# Editing a minibinder against a DUF6036 protein

The target is a DUF6036 domain-containing protein from Actinomycetota.

Target sequence: MELDKDFNEFVELFIAHDVQFLIIGGYALAAHGLPRATGDLDAWVWATETNATKIITALNAFGFADVGISVGDFSREDSVIQLGFPPYRIDILTSIDGLEFTEAWARRVMVRINNMDVPFISRSDLIINKTAVGRPQDIADVQRLTE

Starting binder sequence: RKKKRMIIIFYNEDANGKNKVAMTARMEEDEDGNIDIRTQLARISSGDDEEFDELFDDLEKKFKEAVKDLDEEFDDFFRRR

Predicted starting complex, target first:
Amino acid sequence: MELDKDFNEFVELFIAHDVQFLIIGGYALAAHGLPRATGDLDAWVWATETNATKIITALNAFGFADVGISVGDFSREDSVIQLGFPPYRIDILTSIDGLEFTEAWARRVMVRINNMDVPFISRSDLIINKTAVGRPQDIADVQRLTE
Amino acid sequence: RKKKRMIIIFYNEDANGKNKVAMTARMEEDEDGNIDIRTQLARISSGDDEEFDELFDDLEKKFKEAVKDLDEEFDDFFRRR
Repeated sequence: MELDKDFNEFVELFIAHDVQFLIIGGYALAAHGLPRATGDLDAWVWATETNATKIITALNAFGFADVGISVGDFSREDSVIQLGFPPYRIDILTSIDGLEFTEAWARRVMVRINNMDVPFISRSDLIINKTAVGRPQDIADVQRLTE
Repeated sequence: RKKKRMIIIFYNEDANGKNKVAMTARMEEDEDGNIDIRTQLARISSGDDEEFDELFDDLEKKFKEAVKDLDEEFDDFFRRR
């Protein structure tokens, strides 16, 4: 699996700053055998003050100092922070449907990308998430993931 | 009772990365369920004022195009996740 240059830098900085996160969405589908064209990188983060501090530090290193984001933006569930314009956006989510972060973290799958070990949502948790979201495409994905 | 939030950071930079401007759109549900939208401009790197103005004008144009359906994008995103 290859990442766009900006996506690779983002993931590298999150790992270097010890951010707890899981790759979800289209890249996670691809990692579990359902490749699909995707323009977005989706990262689910643990919404704690400690992890949020690491996220802010990593984002400052990525070039986003003084853009009006703070620890509070990443330490509360039900938030999404998007970086950039289509077609290459990075989405940082503090919660997803159907799962608790610490349990999904314990089941994480490590994928080797460009000499990095990158944490991904597990296949079983991706099924749980898409079942909870429940849109027609998500249910189609669940059927393919459970073959 | 969890109130959903979306923060979008739109940015523009020159080829050398020495001048960067960003505009942040913050969208939050208020207590009545309406979407409250606030924006903030940030000059992230130093350059001359003319290069900043050009990057800002281009960013502002792209921002206006990107946010025409922002409330719909907010709802669609959270229904997807």

All structures here are predicted, and every binding outcome is computed from them rather than measured.

## The first strand and its neighbours

The first variant edits the binder with Phe10→Met + Thr24→Asp + Arg81→Asn. Phe10, on the first strand, rests against the target's Phe85, and Thr24, on the second, hydrogen-bonds to the target's Val67 backbone. The terminal Arg81 forms salt bridges with the target's Asp42 and Asp91.

Affinity is estimated to be far lower than that of the starting design, which remains the reference, the best design so far. No reliable bound structure emerges. Removing a positive charge and adding a negative one may suit this acidic surface poorly.

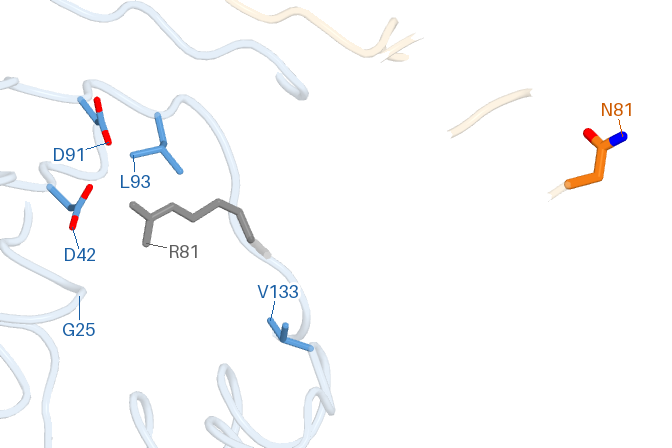
Arg81→Asn, laid onto the earlier pose near target Asp42, Asp91 and Leu93, with the old side chain gray, the new one orange and target residues blue. Each close-up shows one of several predicted models, with close polar atoms joined by dashes; a bond that most other predictions lack is treated as absent in the text.

Next comes Lys2→Arg + Met6→Leu + Ala42→His. Lys2, in the opening loop, pairs with the target's Glu77. Met6 touches the target's Val80, and Ala42, on the third strand, its Val67.

The model predicts improved binding, and this variant becomes the reference. Arg2 pairs with target Asp78 instead, Leu6 keeps the Val80 contact, and His42 adds a hydrogen bond to the Val67 backbone. That bond plausibly helps, though the edits share the credit.

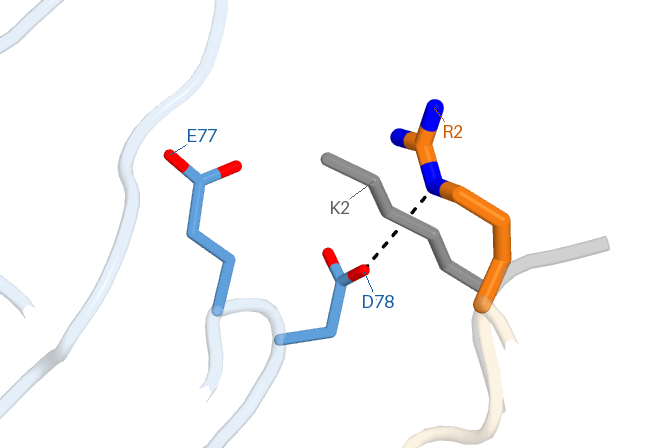
Lys2→Arg beside target Glu77 and Asp78.

Arg5→Trp + Arg26→Tyr + Lys62→Phe replaces basic residues with aromatics. Arg5 and Arg26, on the first and second strands, both form salt bridges with the target's Asp73, while Lys62, on the helix, leans on its Phe85.

Binding is expected to fall far below the reference, and the model cannot place the binder with confidence. Leaving target Asp73 without either arginine is a likely contributor.

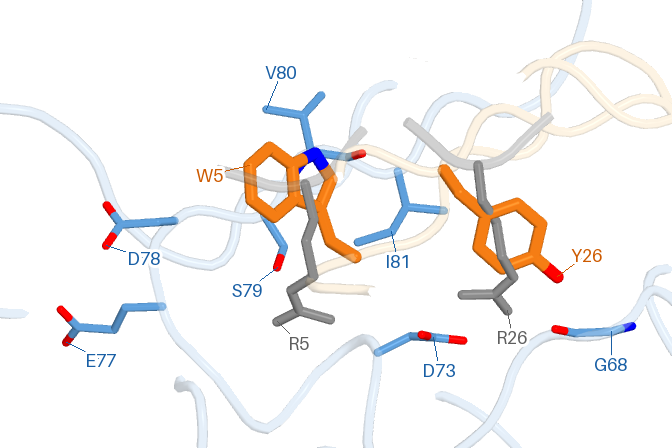
Arg5→Trp and Arg26→Tyr, laid onto the earlier pose near target Gly68, Asp73 and Ser79.

Ile7→Val shortens a first-strand side chain that touches the target's Asp73 and Ile81. Its backbone hydrogen-bonds to the target's Val80 and Gln82, joining the two proteins strand to strand.

With valine in place, the binder is predicted to match the reference, which is kept. Val7 loses Asp73 but retains Ile81 and the backbone pairing, so a smaller branched, nonpolar residue seems sufficient.

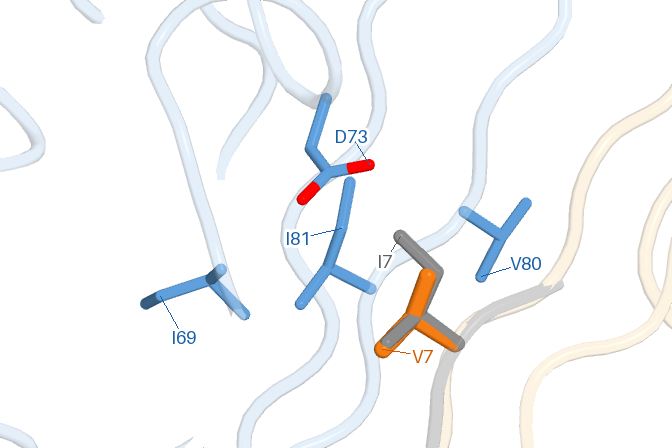
Ile7→Val among target Asp73, Val80 and Ile81.

Further along, Phe10→Ile removes the ring lying against the target's Gly84 and Phe85.

Predicted affinity is maintained, and the reference stays. Ile10 only grazes Gly84, while the binder's Asp76 gains a salt bridge with target Arg135. The ring appears dispensable.

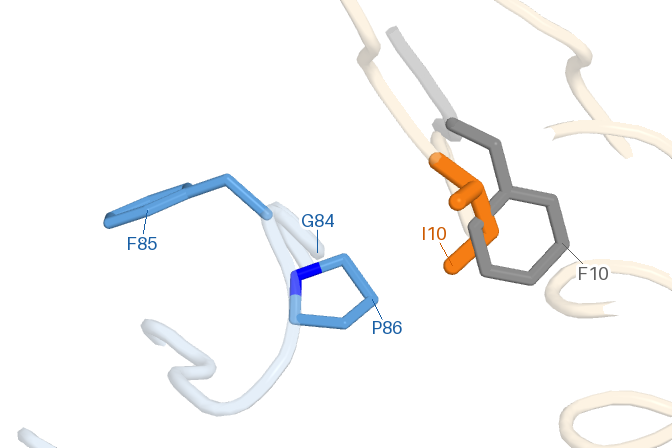
Phe10→Ile beside target Gly84 and Phe85.

## The strand pairing and the Val67 loop

Ile9→Leu + Tyr11→Thr + His42→Ile combines edits near the target's Val67. Ile9 nestles among the target's Phe64, Val67, Ile69 and Leu83, Tyr11 skims its Gly63 and Phe64, and His42 bonds to its Val67 backbone.

This variant's affinity is estimated to be lower than the reference's. Leu9 trades Val67 for target Ile81, and Thr11 meets Phe64. Ile42 still touches Val67, but its side chain cannot hydrogen-bond, which may explain part of the drop.

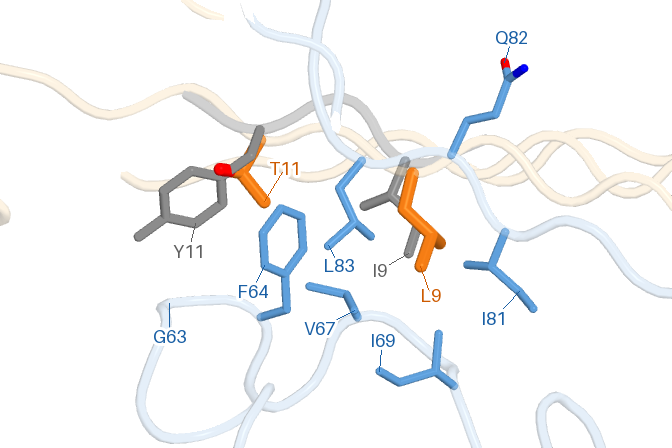
Ile9→Leu and Tyr11→Thr near target Phe64, Val67, Ile81 and Leu83.

Ile7→Gln puts an amide where isoleucine meets the target's Asp73 and Ile81.

The prediction is impaired binding. Gln7 keeps the backbone pairing and Ile81, but the binder's Thr24 loses its bond to target Val67. Since valine also gave up Asp73 without cost, the likelier problem is a polar group in nonpolar surroundings.

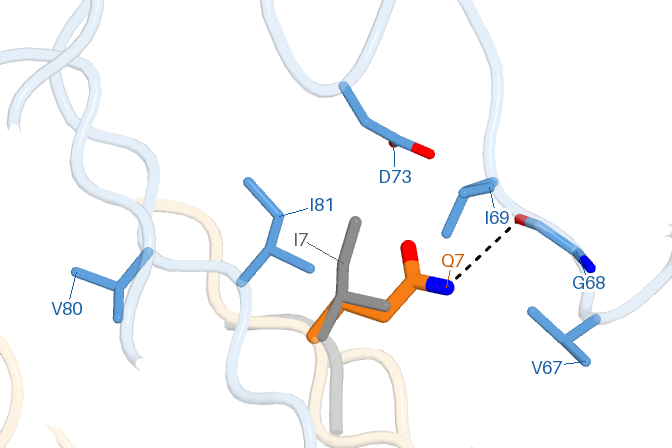
Ile7→Gln among target Ile69, Asp73 and Ile81.

Ile9→Leu + Ala66→Phe + Phe77→His spans strand and helix. Ile9 occupies the hydrophobic patch around the target's Phe64 and Leu83. On the helix, Ala66 has no stable contact and Phe77 brushes the target's Val80 and Gln82.

Binding is expected to decrease relative to the reference. Leu9 adds target Ile81, Phe66 reaches Phe85 and His77 hydrogen-bonds to Gln82. However, the binder's His42 loses its bond to Val67, and its Lys62 leaves Phe85. The new contacts apparently fail to compensate.

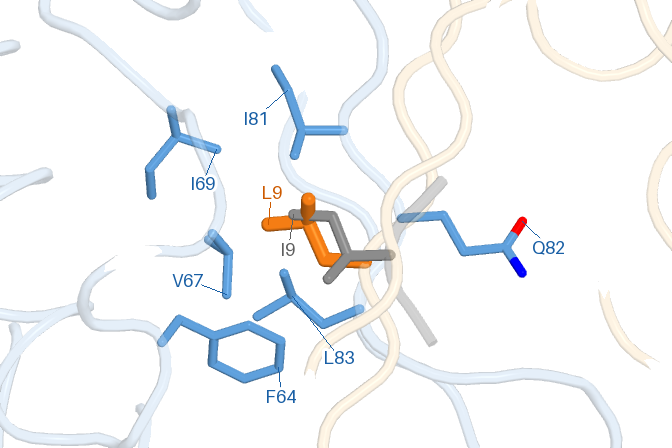
Ile9→Leu among target Phe64, Val67, Ile69, Ile81 and Leu83.

Ile44→Val trims a loop residue in only faint contact with the target's Ala65, Asp66 and Val67.

The variant is predicted to perform like the reference and is not carried forward. Val44 has no stable target contact, suggesting that the isoleucine's light touch contributes little.

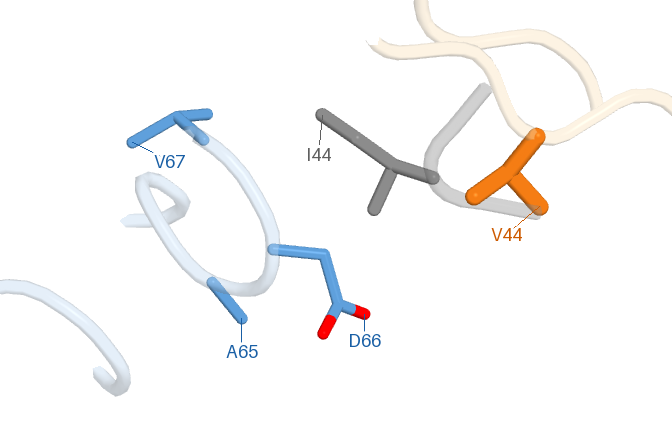
Ile44→Val near target Ala65, Asp66 and Val67.

## The charged ends

Ile7→His + Phe77→Glu + Arg81→Glu alters the first strand and the far end of the binder. Ile7 touches the target's Asp73 and Ile81, Phe77 skims its Val80 and Gln82, and Arg81 pairs with its Asp42 and Asp91.

Computed affinity worsens. His7 contacts target Ile69 and Ile81, Glu77 sits near the like-charged Asp91, and Glu81 makes no lasting contact. The binder's Arg2 and Arg5 also lose their salt bridges. Repulsion from the target's aspartates is a reasonable suspect, though His7 may contribute.

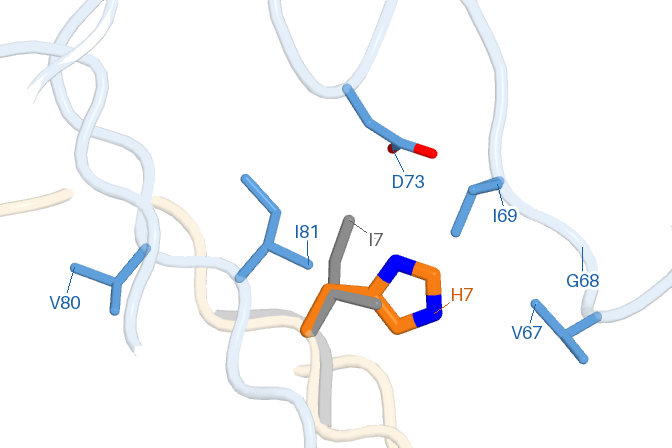
Ile7→His among target Ile69, Asp73 and Ile81.

Arg5→Ser + Arg79→Lys + Arg80→Gln removes arginines at both ends. Arg5 pairs with the target's Asp73 but also lies near its Arg76. In the tail, Arg79 grazes the target's Val133 and Arg135, and Arg80 sits near its Arg89 and Arg135.

Affinity is estimated to be close to that of the reference, which is retained. Ser5 keeps the backbone bonds to target Asp78 and Val80, while Lys79 and Gln80 make only glancing contact. Relief from repulsion may offset the salt bridges lost at binder positions 5 and 2.

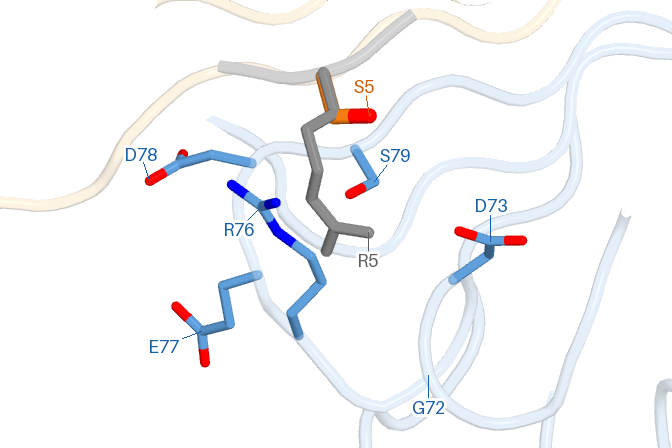
Arg5→Ser near target Asp73, Arg76, Asp78 and Ser79.

Lys4→Arg changes an opening-loop residue that only just reaches the target's Asp78.

The model predicts improved binding, making this the new reference. Arg4 touches Asp78 just as lightly, so the contacts do not explain the gain.

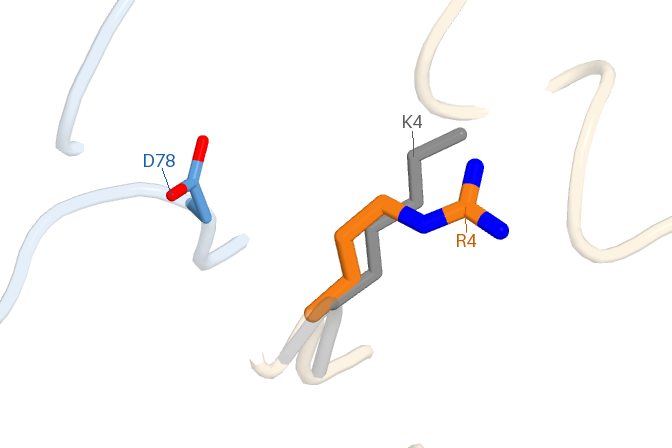
Lys4→Arg beside target Asp78.

## The Val67 loop, the tail and the region around Asp73

Phe10→Leu + His42→Arg + Asp58→Lys edits both strands and helix. In the current reference, Phe10 brushes the target's Gly84, His42 hydrogen-bonds to the backbone of its Asp66 and Val67, and the helical Asp58 has no steady partner.

Binding is expected to drop below the reference. Leu10 meets target Phe85 and Lys58 stays clear of the target, while Arg42 merely skims the loop. Losing the histidine's hydrogen bonds is the most visible candidate cause.

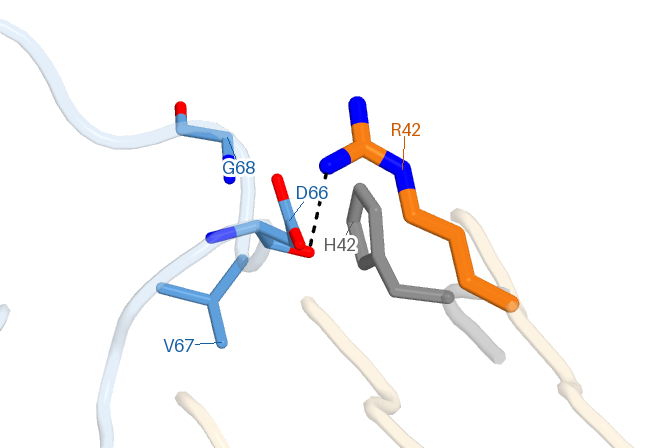
His42→Arg beside target Asp66, Val67 and Gly68.

Arg80→Lys swaps a tail residue that lies near the target's like-charged Arg89.

With lysine there, the binder is predicted to match the reference, which stands. Lys80 rests against target Arg135, so one positive neighbour seems simply to replace another.

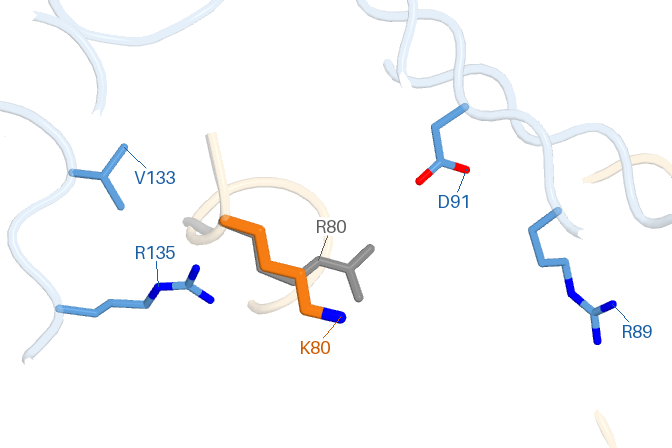
Arg80→Lys near target Arg89 and Arg135.

Leu6→Tyr + Ala22→Arg + Gln40→Lys places an edit on each strand. Leu6 touches the target's Val80, Ala22 grazes its Val67, and Gln40 has no stable contact.

Predicted affinity declines. Tyr6 adds a hydrogen bond to target Gln82, Arg22 bonds to the backbone of Ala65 and Asp66, and Lys40 finds no partner. Yet the binder's His42 loses Val67 altogether, possibly displaced by the long arginine.

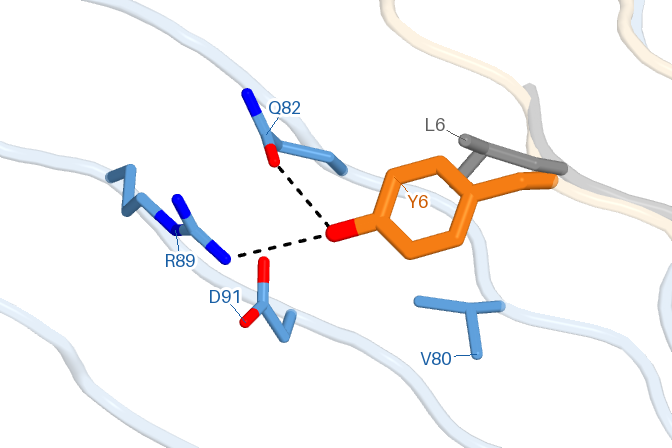
Leu6→Tyr beside target Val80 and Gln82.

Leu6→Phe + Ile7→Lys + Thr24→Ser follows. Leu6 sits against the target's Val80, Ile7 against its Asp73 and Ile81, and Thr24 bonds to its Val67 backbone.

The variant's affinity is estimated to be lower than the reference's. Phe6 extends to target Gln82, and Ser24 loses steady contact. Lys7 leaves Ile81 to bond with Asp73 and the Gly68 backbone, exactly the partners that the binder's Arg26 now loses. The lysine may be replacing existing interactions while giving up a hydrophobic one.

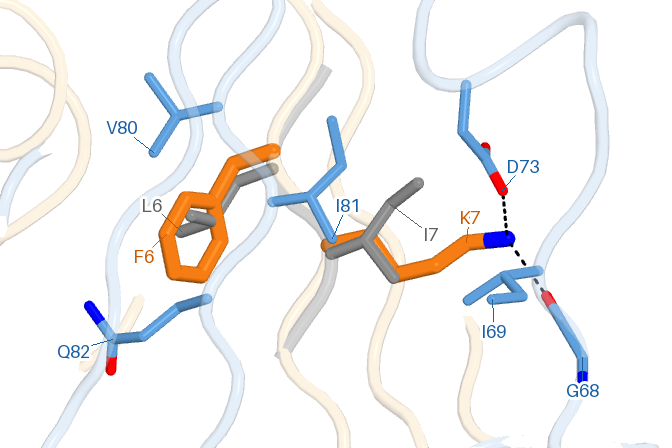
Ile7→Lys and Leu6→Phe near target Gly68, Asp73, Val80, Ile81 and Gln82.

Arg26→Trp changes only the second-strand residue that pairs with the target's Asp73 and hydrogen-bonds to its Gly68 backbone.

The model points to impaired binding. Trp26 lies against Gly68 but makes neither polar interaction, and a new salt bridge from binder Glu28 to target Arg76 apparently cannot compensate. This single edit is direct evidence that the arginine's chemistry matters.

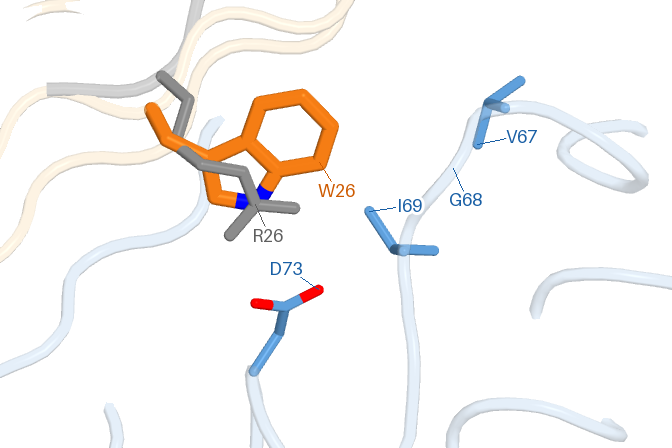
Arg26→Trp near target Gly68 and Asp73.

## The Phe64 patch

Ile9→Val + Tyr11→Ile + Ile44→Leu keeps to aliphatic replacements. Ile9 contacts the target's Phe64, Val67, Ile69 and Leu83. In this reference, Tyr11 touches the target's Phe64 and Ile44 its Val67.

Binding is expected to increase, and the variant becomes the reference. Val9 gives up Ile69 but keeps its other partners, Ile11 holds Phe64, and Leu44 reaches Asp66 as well as Val67. The binder's Ala22 also settles against Val67. Compact, strand-favoring side chains at 9 and 11 may let the loop fit more closely, but no edit is isolated.

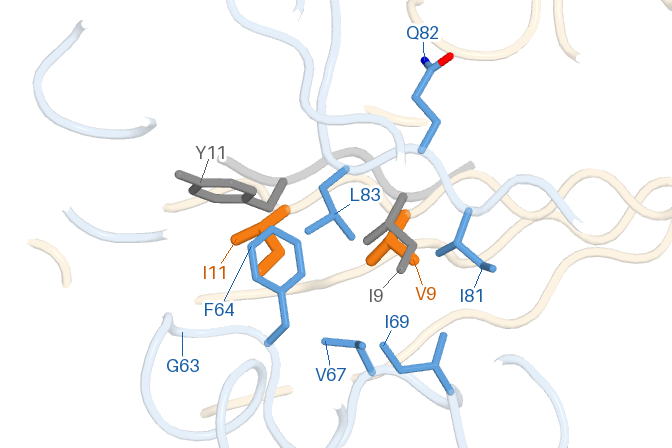
Ile9→Val and Tyr11→Ile near target Phe64, Val67 and Leu83.

## What this target wants

That last variant is the best overall, with a confidently modelled interface and predicted binding far better than the start. It carries Lys2→Arg + Lys4→Arg + Met6→Leu + Ile9→Val + Tyr11→Ile + Ala42→His + Ile44→Leu.

Final binder sequence: RRKRRLIIVFINEDANGKNKVAMTARMEEDEDGNIDIRTQLHRLSSGDDEEFDELFDDLEKKFKEAVKDLDEEFDDFFRRR

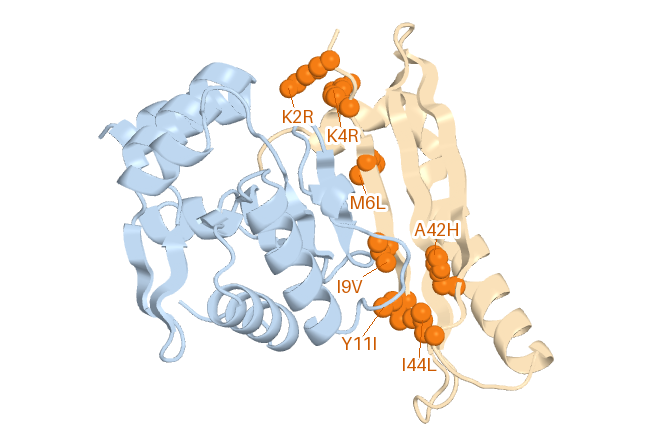
The final complex, with the target pale blue, the binder pale orange and side chains that differ from the start as orange spheres.

The predictions favor a binder whose positions 5, 7 and 9 pair backbone to backbone with the target from Asp78 to Gly84. Position 7 suits isoleucine or valine against target Ile81. The best design has valine at 9 and isoleucine at 11 against target Phe64, with leucine at 44 beside Val67.

Around that core, they favor His42 and Thr24 hydrogen-bonding to the target's Val67 backbone, and Arg26 linking its Gly68 and Asp73. Arginines at binder positions 2, 4 and 81 face target aspartates, though only the one at 4 is tested alone. Positions 10 and 80 tolerate conservative changes, and position 5 accepts serine in combination with tail edits.

The predictions argue against glutamine at 7 and tryptophan at 26. Less certainly, since the evidence comes from combined edits, they disfavor other polar residues at 7, leucine at 9, acidic groups near target Asp42 and Asp91, and new contacts that come at the expense of His42 or Arg26.